Biochemist: The target is CzcR, a helix-turn-helix transcriptional regulator from the Bacillus cereus group.

Its sequence, possibly a single domain, is: MNVFDFKVFTYVARLNSISLAAKELHMTQPAITHIINKLEKRYAITLFDRSRQGTILTENGKEFLVGVNRLLMEYEKLEETAFQLKNKSLYKIVLYKLN

The starting nanobody is: QVQLVESGGGLVQPGGSLRLSCAASGFDISFYSMNWYRQVPGQGLEWVTSISVQGATRYADSVKGRFTVSRDNPKSTVSLQMNSLKPEDTGVYYCMARGDMNPDIKHWGQGTQVTVSS

Predicted starting complex, target first:
């Protein structure tokens, strides 16, 4: 499992449609279905009801989405921390060369 | 039809404030990072600030502490609060939406003029 899979889940959840998510993500519908099935199998939960009305979050899917959004927020904080740490190293190198 | 429309520009004295707005239509901004750029006379296009799909903000050093970006996904709007404005902030401000998972997809607004002078 990776961050990409969780992002794909959020697209399907928001669009209520694997086909619309495929269009937005520039992915095939089978690729998105595979990711959703992998998530459901990994966590032993049903995330979506698939009906004529589209691909709609279950009650468990809604709770899972809350957790996924928290995870994605923390991932962005980590990316910002890494960026700041890299900039500290570059700043020390520049300061050294100026002295 | 995809569209971004900036508003809220104008003439202001140094030290003043303006609030820019960017209204999006024809697409869902919740799947986009939202960005402000400016065209300063005699310079190229300059990145000003970004706000991610999760709400994380980044600022150019020249505007940190003075500018605040925010987004309201239900209203399909992005705002830029500009405080302590300086003459060097003068330029045309553009809103730009960049696909979060498809960063080659970019939508640009037409721009709004900000002029800071005494």
């Amino acid at each position: 499992m990776n961050v990409f899979d969780f992002k794909v889940f959020t697209y399907v959840a928001r669009l209520n449609s694997i086909s619309l998510a495929a269009k937005e993500l520039h992915m095939t519908q089978p690729a998105i279905t595979h990711i959703i099935n992998k998530l459901e199998k990994r966590y032993a939960i049903t995330l979506f009801d698939r009906s004529r009305q589209g691909t709609i979050l279950t009650e468990n899917g809604k709770e899972f989405l809350v957790g996924v959004n928290r995870l994605l927020m923390e991932y962005e904080k980590l990316e910002e921390t890494a960026f700041q740490l890299k900039n500290k190293s570059l700043y020390k190198i520049v300061l050294y060369k100026l002295n | 039809q995809v569209q971004l429309v900036e508003s809220g520009g104008g003439l202001v004295q140094p030290g003043g404030s303006l609030r820019l707005s960017c209204a999006a239509s024809g697409f869902d901004i919740s799947f986009y990072s939202m960005n402000w750029y400016r065209q300063v006379p005699g310079q190229g296009l300059e990145w000003v600030t970004s706000i991610s799909v999760q709400g994380a903000t980044r600022y150019a050093d020249s505007v940190k502490g003075r500018f605040t970006v925010s987004r309201d996904n239900p209203k399909s709007t992005v705002s830029l609060q500009m405080n302590s404005l300086k003459p060097e902030d003068t330029g045309v401000y553009y809103c730009m939406a960049r696909g979060d998972m498809n960063p080659d997809i970019k939508h640009w607004g037409q721009g709004t003029q900000v002029t800071v002078s005494s």

Where is the site?

Structural biologist: On a mostly helical surface, including the target's Lys7, Tyr11, Arg14 and Glu76. Numbering is sequential along each chain, without an antibody scheme. All structures and effects on binding here are computed rather than measured.

Biochemist: What do Gly55→Asn, Ala56→Val and Arg58→Lys do together in the binder's CDR2?

Structural biologist: Gly55 and Ala56 graze target Glu76, while Arg58 forms a salt bridge with target Glu80. The combination is predicted to be neutral, so the start remains the running best. The pose shifts, and Val56 rests against Glu76, perhaps offsetting the loss of that bridge.

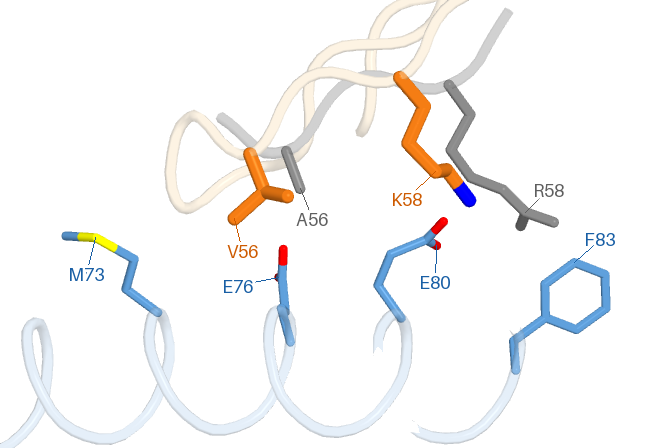
Arg58→Lys and Ala56→Val near target Glu76 and Glu80, with old side chains gray, new ones orange and target residues blue. Each close-up shows one of several predicted models, with close polar atoms joined by dashes; some don't hold up in repeat predictions, and the text doesn't count them.

Biochemist: And Gln54→Tyr, in the same loop?

Structural biologist: Gln54 lies against target Leu72, Met73 and Glu76. This variant is predicted to bind better and becomes the running best. In a shifted pose, tyrosine keeps those contacts and hydrogen-bonds to target Thr10, probably helping by spanning both parts of the site.

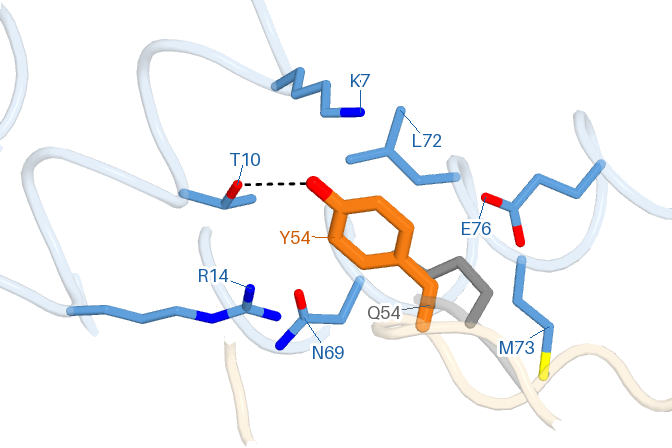
Gln54→Tyr among target Thr10, Leu72, Met73 and Glu76.

Biochemist: What about Met101→Phe in CDR3?

Structural biologist: Met101 nestles against target Lys7, Tyr11 and Leu25. Predicted affinity is lower. The ring adds contact with target Phe4, but binder Asn102 loses its hydrogen bond to target Glu24, suggesting that the bulk disturbs the loop.

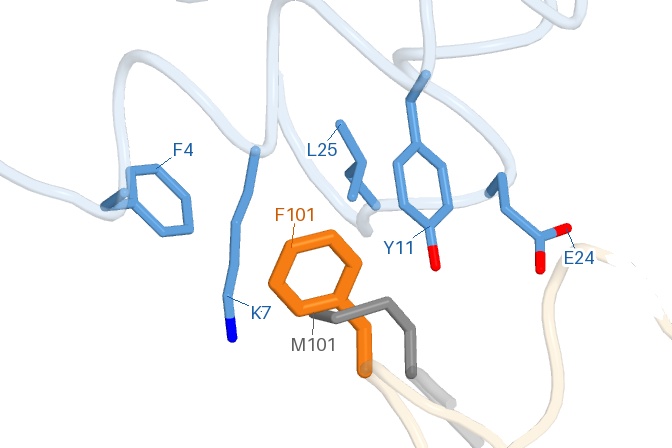
Met101→Phe beside target Phe4, Tyr11 and Leu25.

Biochemist: Next door, Asp100→Glu?

Structural biologist: Asp100 has a salt bridge to target Lys7 and a hydrogen bond to target Tyr11. The predicted loss is large. Both interactions survive, but the longer side chain brings its charge near target Glu76, which probably repels it.

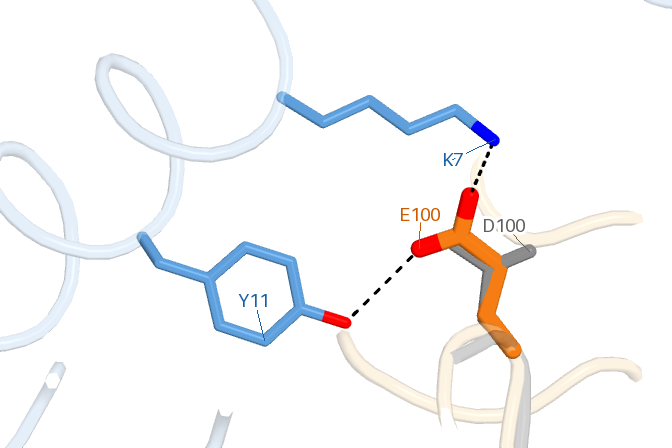
Asp100→Glu near target Lys7 and Tyr11, with the old binder overlaid on the new pose.

Biochemist: How do Thr57→Ile, Met101→Phe and Asn102→Asp fare together?

Structural biologist: Thr57 has no stable contact, Met101 sits as before, and Asn102 hydrogen-bonds to target Glu24 and His26. The variant is predicted to bind far worse. No reliable pose emerges, so the contacts cannot apportion blame.

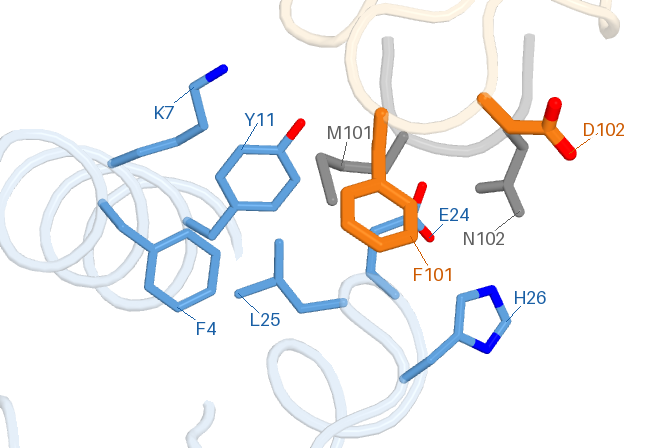
Met101→Phe and Asn102→Asp near target Tyr11, Glu24 and His26.

Biochemist: What does Tyr54→Ser do?

Structural biologist: Tyr54 spans target Thr10, Leu72, Met73 and Glu76. Serine is predicted to diminish binding. It hydrogen-bonds to Glu76 in a shifted pose, but seems too small to replace the ring's packing.

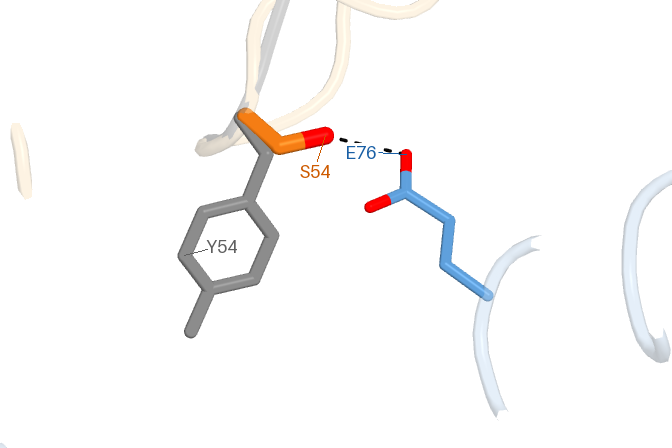
Tyr54→Ser beside target Glu76, with the old binder overlaid on the new pose.

Biochemist: And Asn102→Asp alone?

Structural biologist: Asn102 bonds to target Glu24 and His26. The mutation is predicted to be deleterious. The pose moves and aspartate finds no lasting partner, plausibly because it cannot donate a side-chain hydrogen bond and Glu24 repels it.

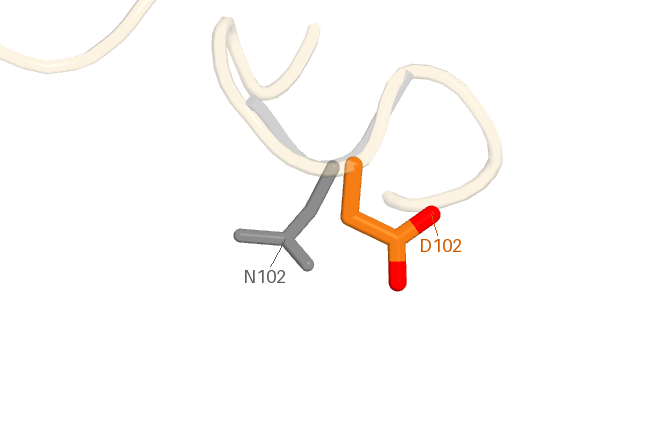
Asn102→Asp, with the old binder overlaid on the new pose and no target residue close enough to draw.

Biochemist: In CDR1, Ser30→Tyr?

Structural biologist: Ser30 makes a backbone hydrogen bond to target Arg14. Predicted affinity is about the same, and the running best stands. Tyrosine leans on Arg14, but CDR3 loses hydrogen bonds, so the effects may cancel.

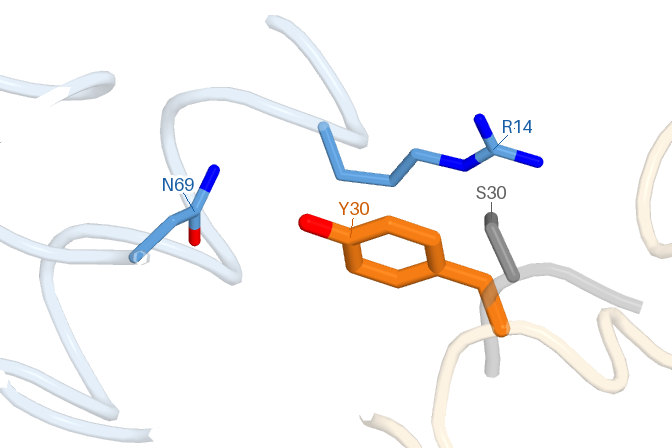
Ser30→Tyr near target Arg14 and Asn69.

Biochemist: What happens with Tyr54→Phe?

Structural biologist: Besides packing, Tyr54 hydrogen-bonds to target Thr10. Predicted affinity is far lower. There is no dependable pose to inspect, but only the hydroxyl is removed, which suggests that bond matters.

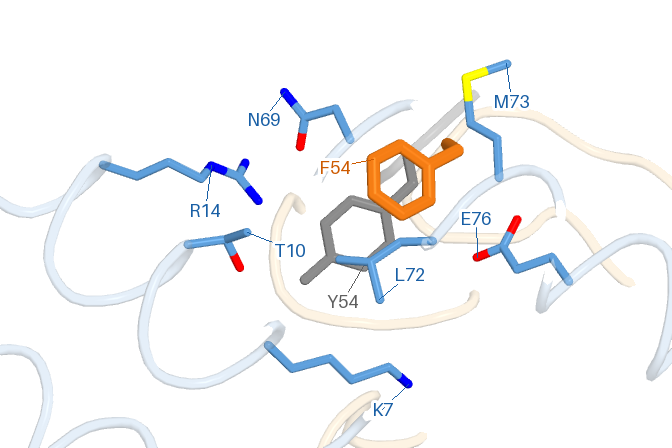
Tyr54→Phe among target Thr10, Leu72 and Met73.

Biochemist: And Ser52→Asp in CDR2?

Structural biologist: Ser52 hydrogen-bonds to target Glu76. Aspartate brings a large predicted loss. The binder cannot be placed confidently, and repulsion between the two carboxylates is a likely cause.

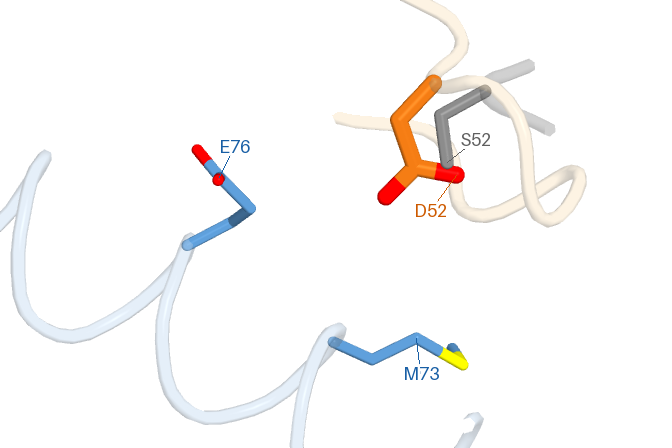
Ser52→Asp near target Met73 and Glu76.

Biochemist: How about Phe31→Tyr in CDR1?

Structural biologist: Phe31 rests on target Tyr11, Arg14 and Leu15. The mutation is predicted to be strongly deleterious. The pose is uncertain, though this partly hydrophobic patch may have no room or partner for a hydroxyl.

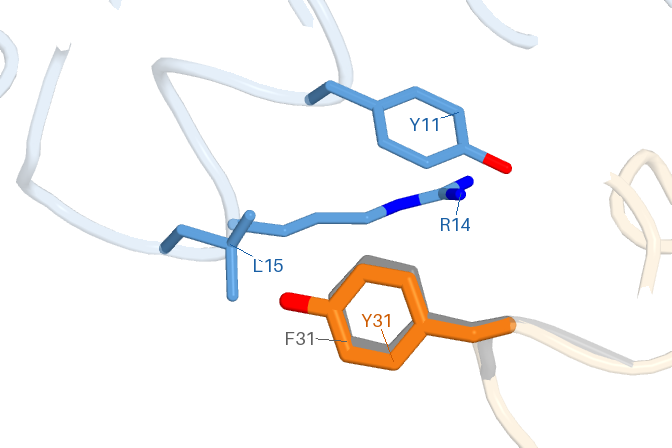
Phe31→Tyr by target Tyr11, Arg14 and Leu15, with the variant overlaid on the earlier pose.

Biochemist: Back in CDR2, Arg58→Val?

Structural biologist: In the running best, Arg58 only brushes target Glu80. Valine is predicted to boost binding and is carried forward alongside Tyr54. It packs against target Glu80 and Tyr96, so a compact side chain may fit better than a long, flexible cation.

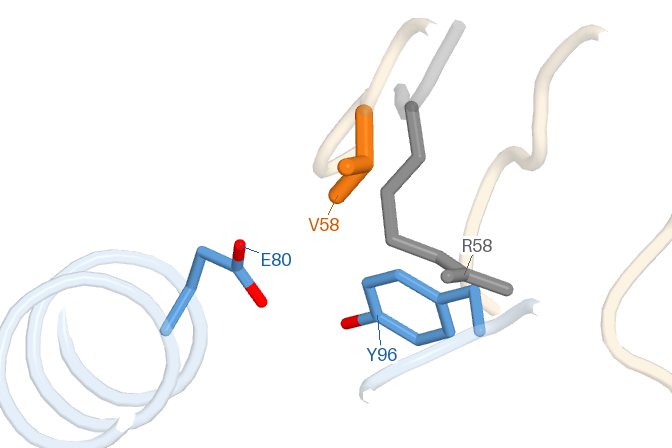
Arg58→Val beside target Glu80 and Tyr96.

Biochemist: What does Tyr54→Phe do on this background?

Structural biologist: Tyr54 retains its contacts, including the bond to target Thr10, and also touches target Lys7. Phenylalanine is again predicted to bind far worse. No trustworthy pose results, but the repeat supports a role for the hydroxyl.

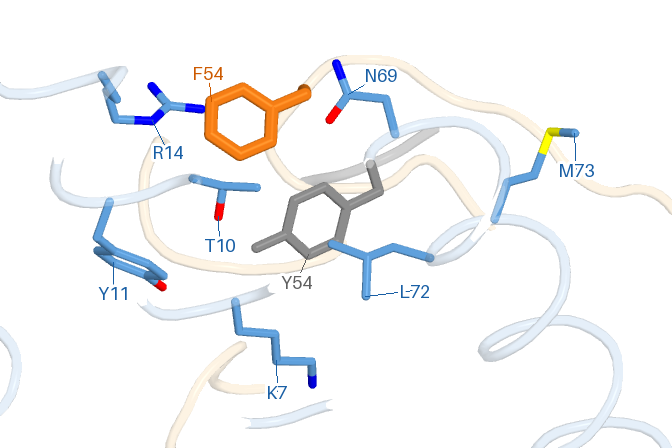
Tyr54→Phe near target Lys7, Thr10 and Leu72.

Biochemist: And Met101→Phe here?

Structural biologist: Met101 touches target Lys7, Tyr11 and Leu25, with a backbone hydrogen bond to target His26. This time the predicted loss is large. The pose is unresolved; a rigid ring may fit poorly where methionine can bend.

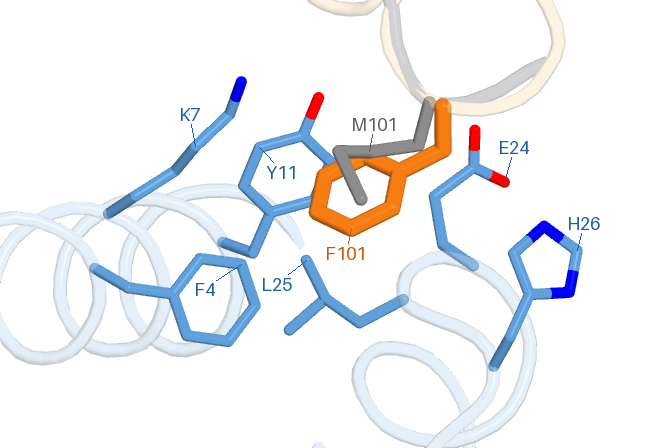
Met101→Phe by target Tyr11, Leu25 and His26, with the variant overlaid on the earlier pose.

Biochemist: What about Ser52→Lys, Gly55→Ser and Asp104→Ser together?

Structural biologist: Ser52 bonds to target Glu76, Gly55 skims target Met73, and Asp104 in CDR3 has no persistent contact. The predicted gain is large, making this the running best. Lys52 lies against Glu76, which gains backbone hydrogen bonds from binder Val53, Tyr54 and Ser55. Binder Asp28 regains a salt bridge with target Arg14, while Ser104 stays unengaged. Better accommodation of Glu76 may explain the gain, but no single mutation can be credited.

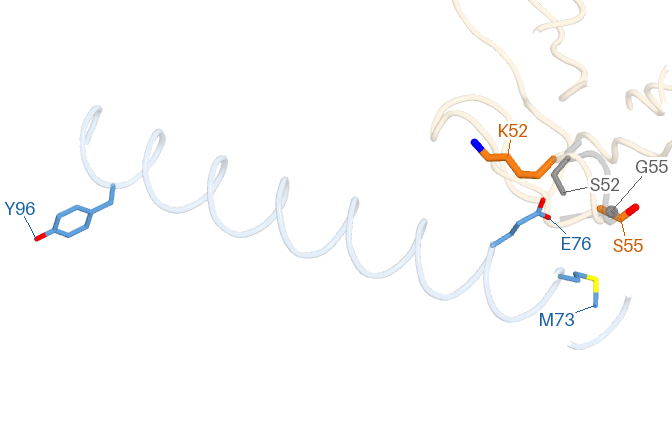
Ser52→Lys and Gly55→Ser near target Met73, Glu76 and Tyr96.

Biochemist: How does Met101→Leu fare?

Structural biologist: Met101 now sits against target Phe4, Tyr11 and Leu25, and keeps its backbone bond to His26. Leucine is predicted to diminish binding sharply. It packs similarly, but the pose shifts, breaking the bonds to target His26 and Thr10 and the bridge to Arg14. Its branched shape may be responsible.

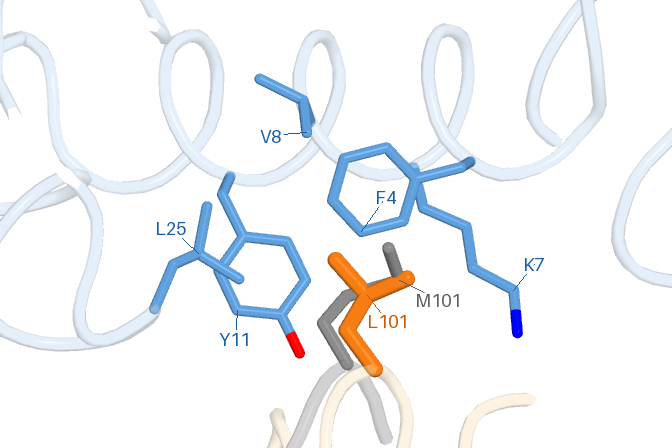
Met101→Leu among target Phe4, Tyr11 and Leu25, with the old binder overlaid on the new pose.

Biochemist: And Tyr54→Leu?

Structural biologist: Tyr54 still links target Thr10 with Leu72, Met73 and Glu76. Predicted affinity is much lower. In a shifted pose, leucine keeps the other partners but loses Thr10, again suggesting that hydrophobic packing alone is insufficient.

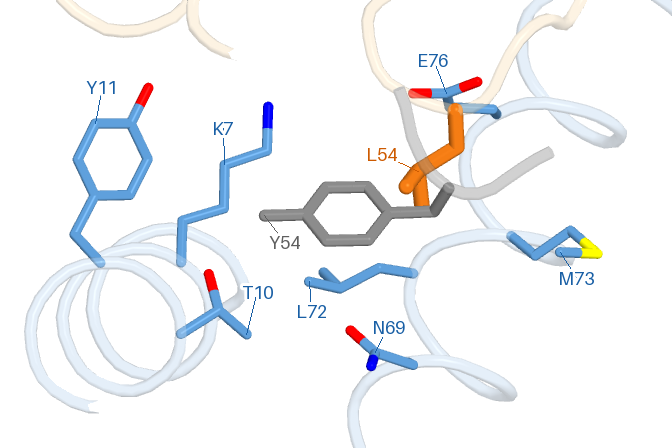
Tyr54→Leu among target Thr10, Leu72, Met73 and Glu76.

Biochemist: Which design is best overall?

Structural biologist: The one with Ser52→Lys, Gln54→Tyr, Gly55→Ser, Arg58→Val and Asp104→Ser. It is predicted to bind far better than the start, with a confidently modelled interface.

Its sequence is: QVQLVESGGGLVQPGGSLRLSCAASGFDISFYSMNWYRQVPGQGLEWVTSIKVYSATVYADSVKGRFTVSRDNPKSTVSLQMNSLKPEDTGVYYCMARGDMNPSIKHWGQGTQVTVSS

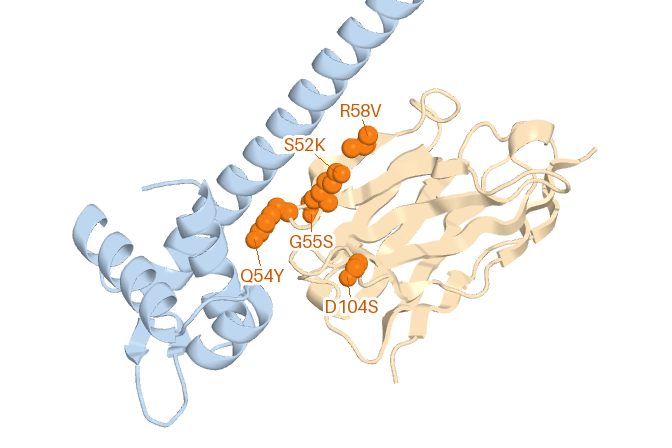
The final complex, with the target pale blue, the binder pale orange and side chains that differ from the start as orange spheres.

Biochemist: So what does this target want from a binder?

Structural biologist: In CDR2, the predictions favor Tyr54, with a ring for target Leu72 and Met73 and a hydroxyl for target Thr10. They also favor compact Val58 and a loop backbone that hydrogen-bonds to target Glu76, though Lys52, Ser55 and Ser104 are supported only as a set.

In CDR1, they favor nonpolar Phe31 against target Tyr11 and Leu15, while Asp28 pairs with target Arg14 and position 30 accepts serine or tyrosine. In CDR3, they favor short, acidic Asp100 for target Lys7, flexible Met101 for the hydrophobic patch, and neutral Asn102 for target His26.

They argue against new acidic groups near target Glu76 or Glu24, phenylalanine or leucine at binder position 101, a hydroxyl on Phe31, and giving up either the ring or the hydroxyl of Tyr54.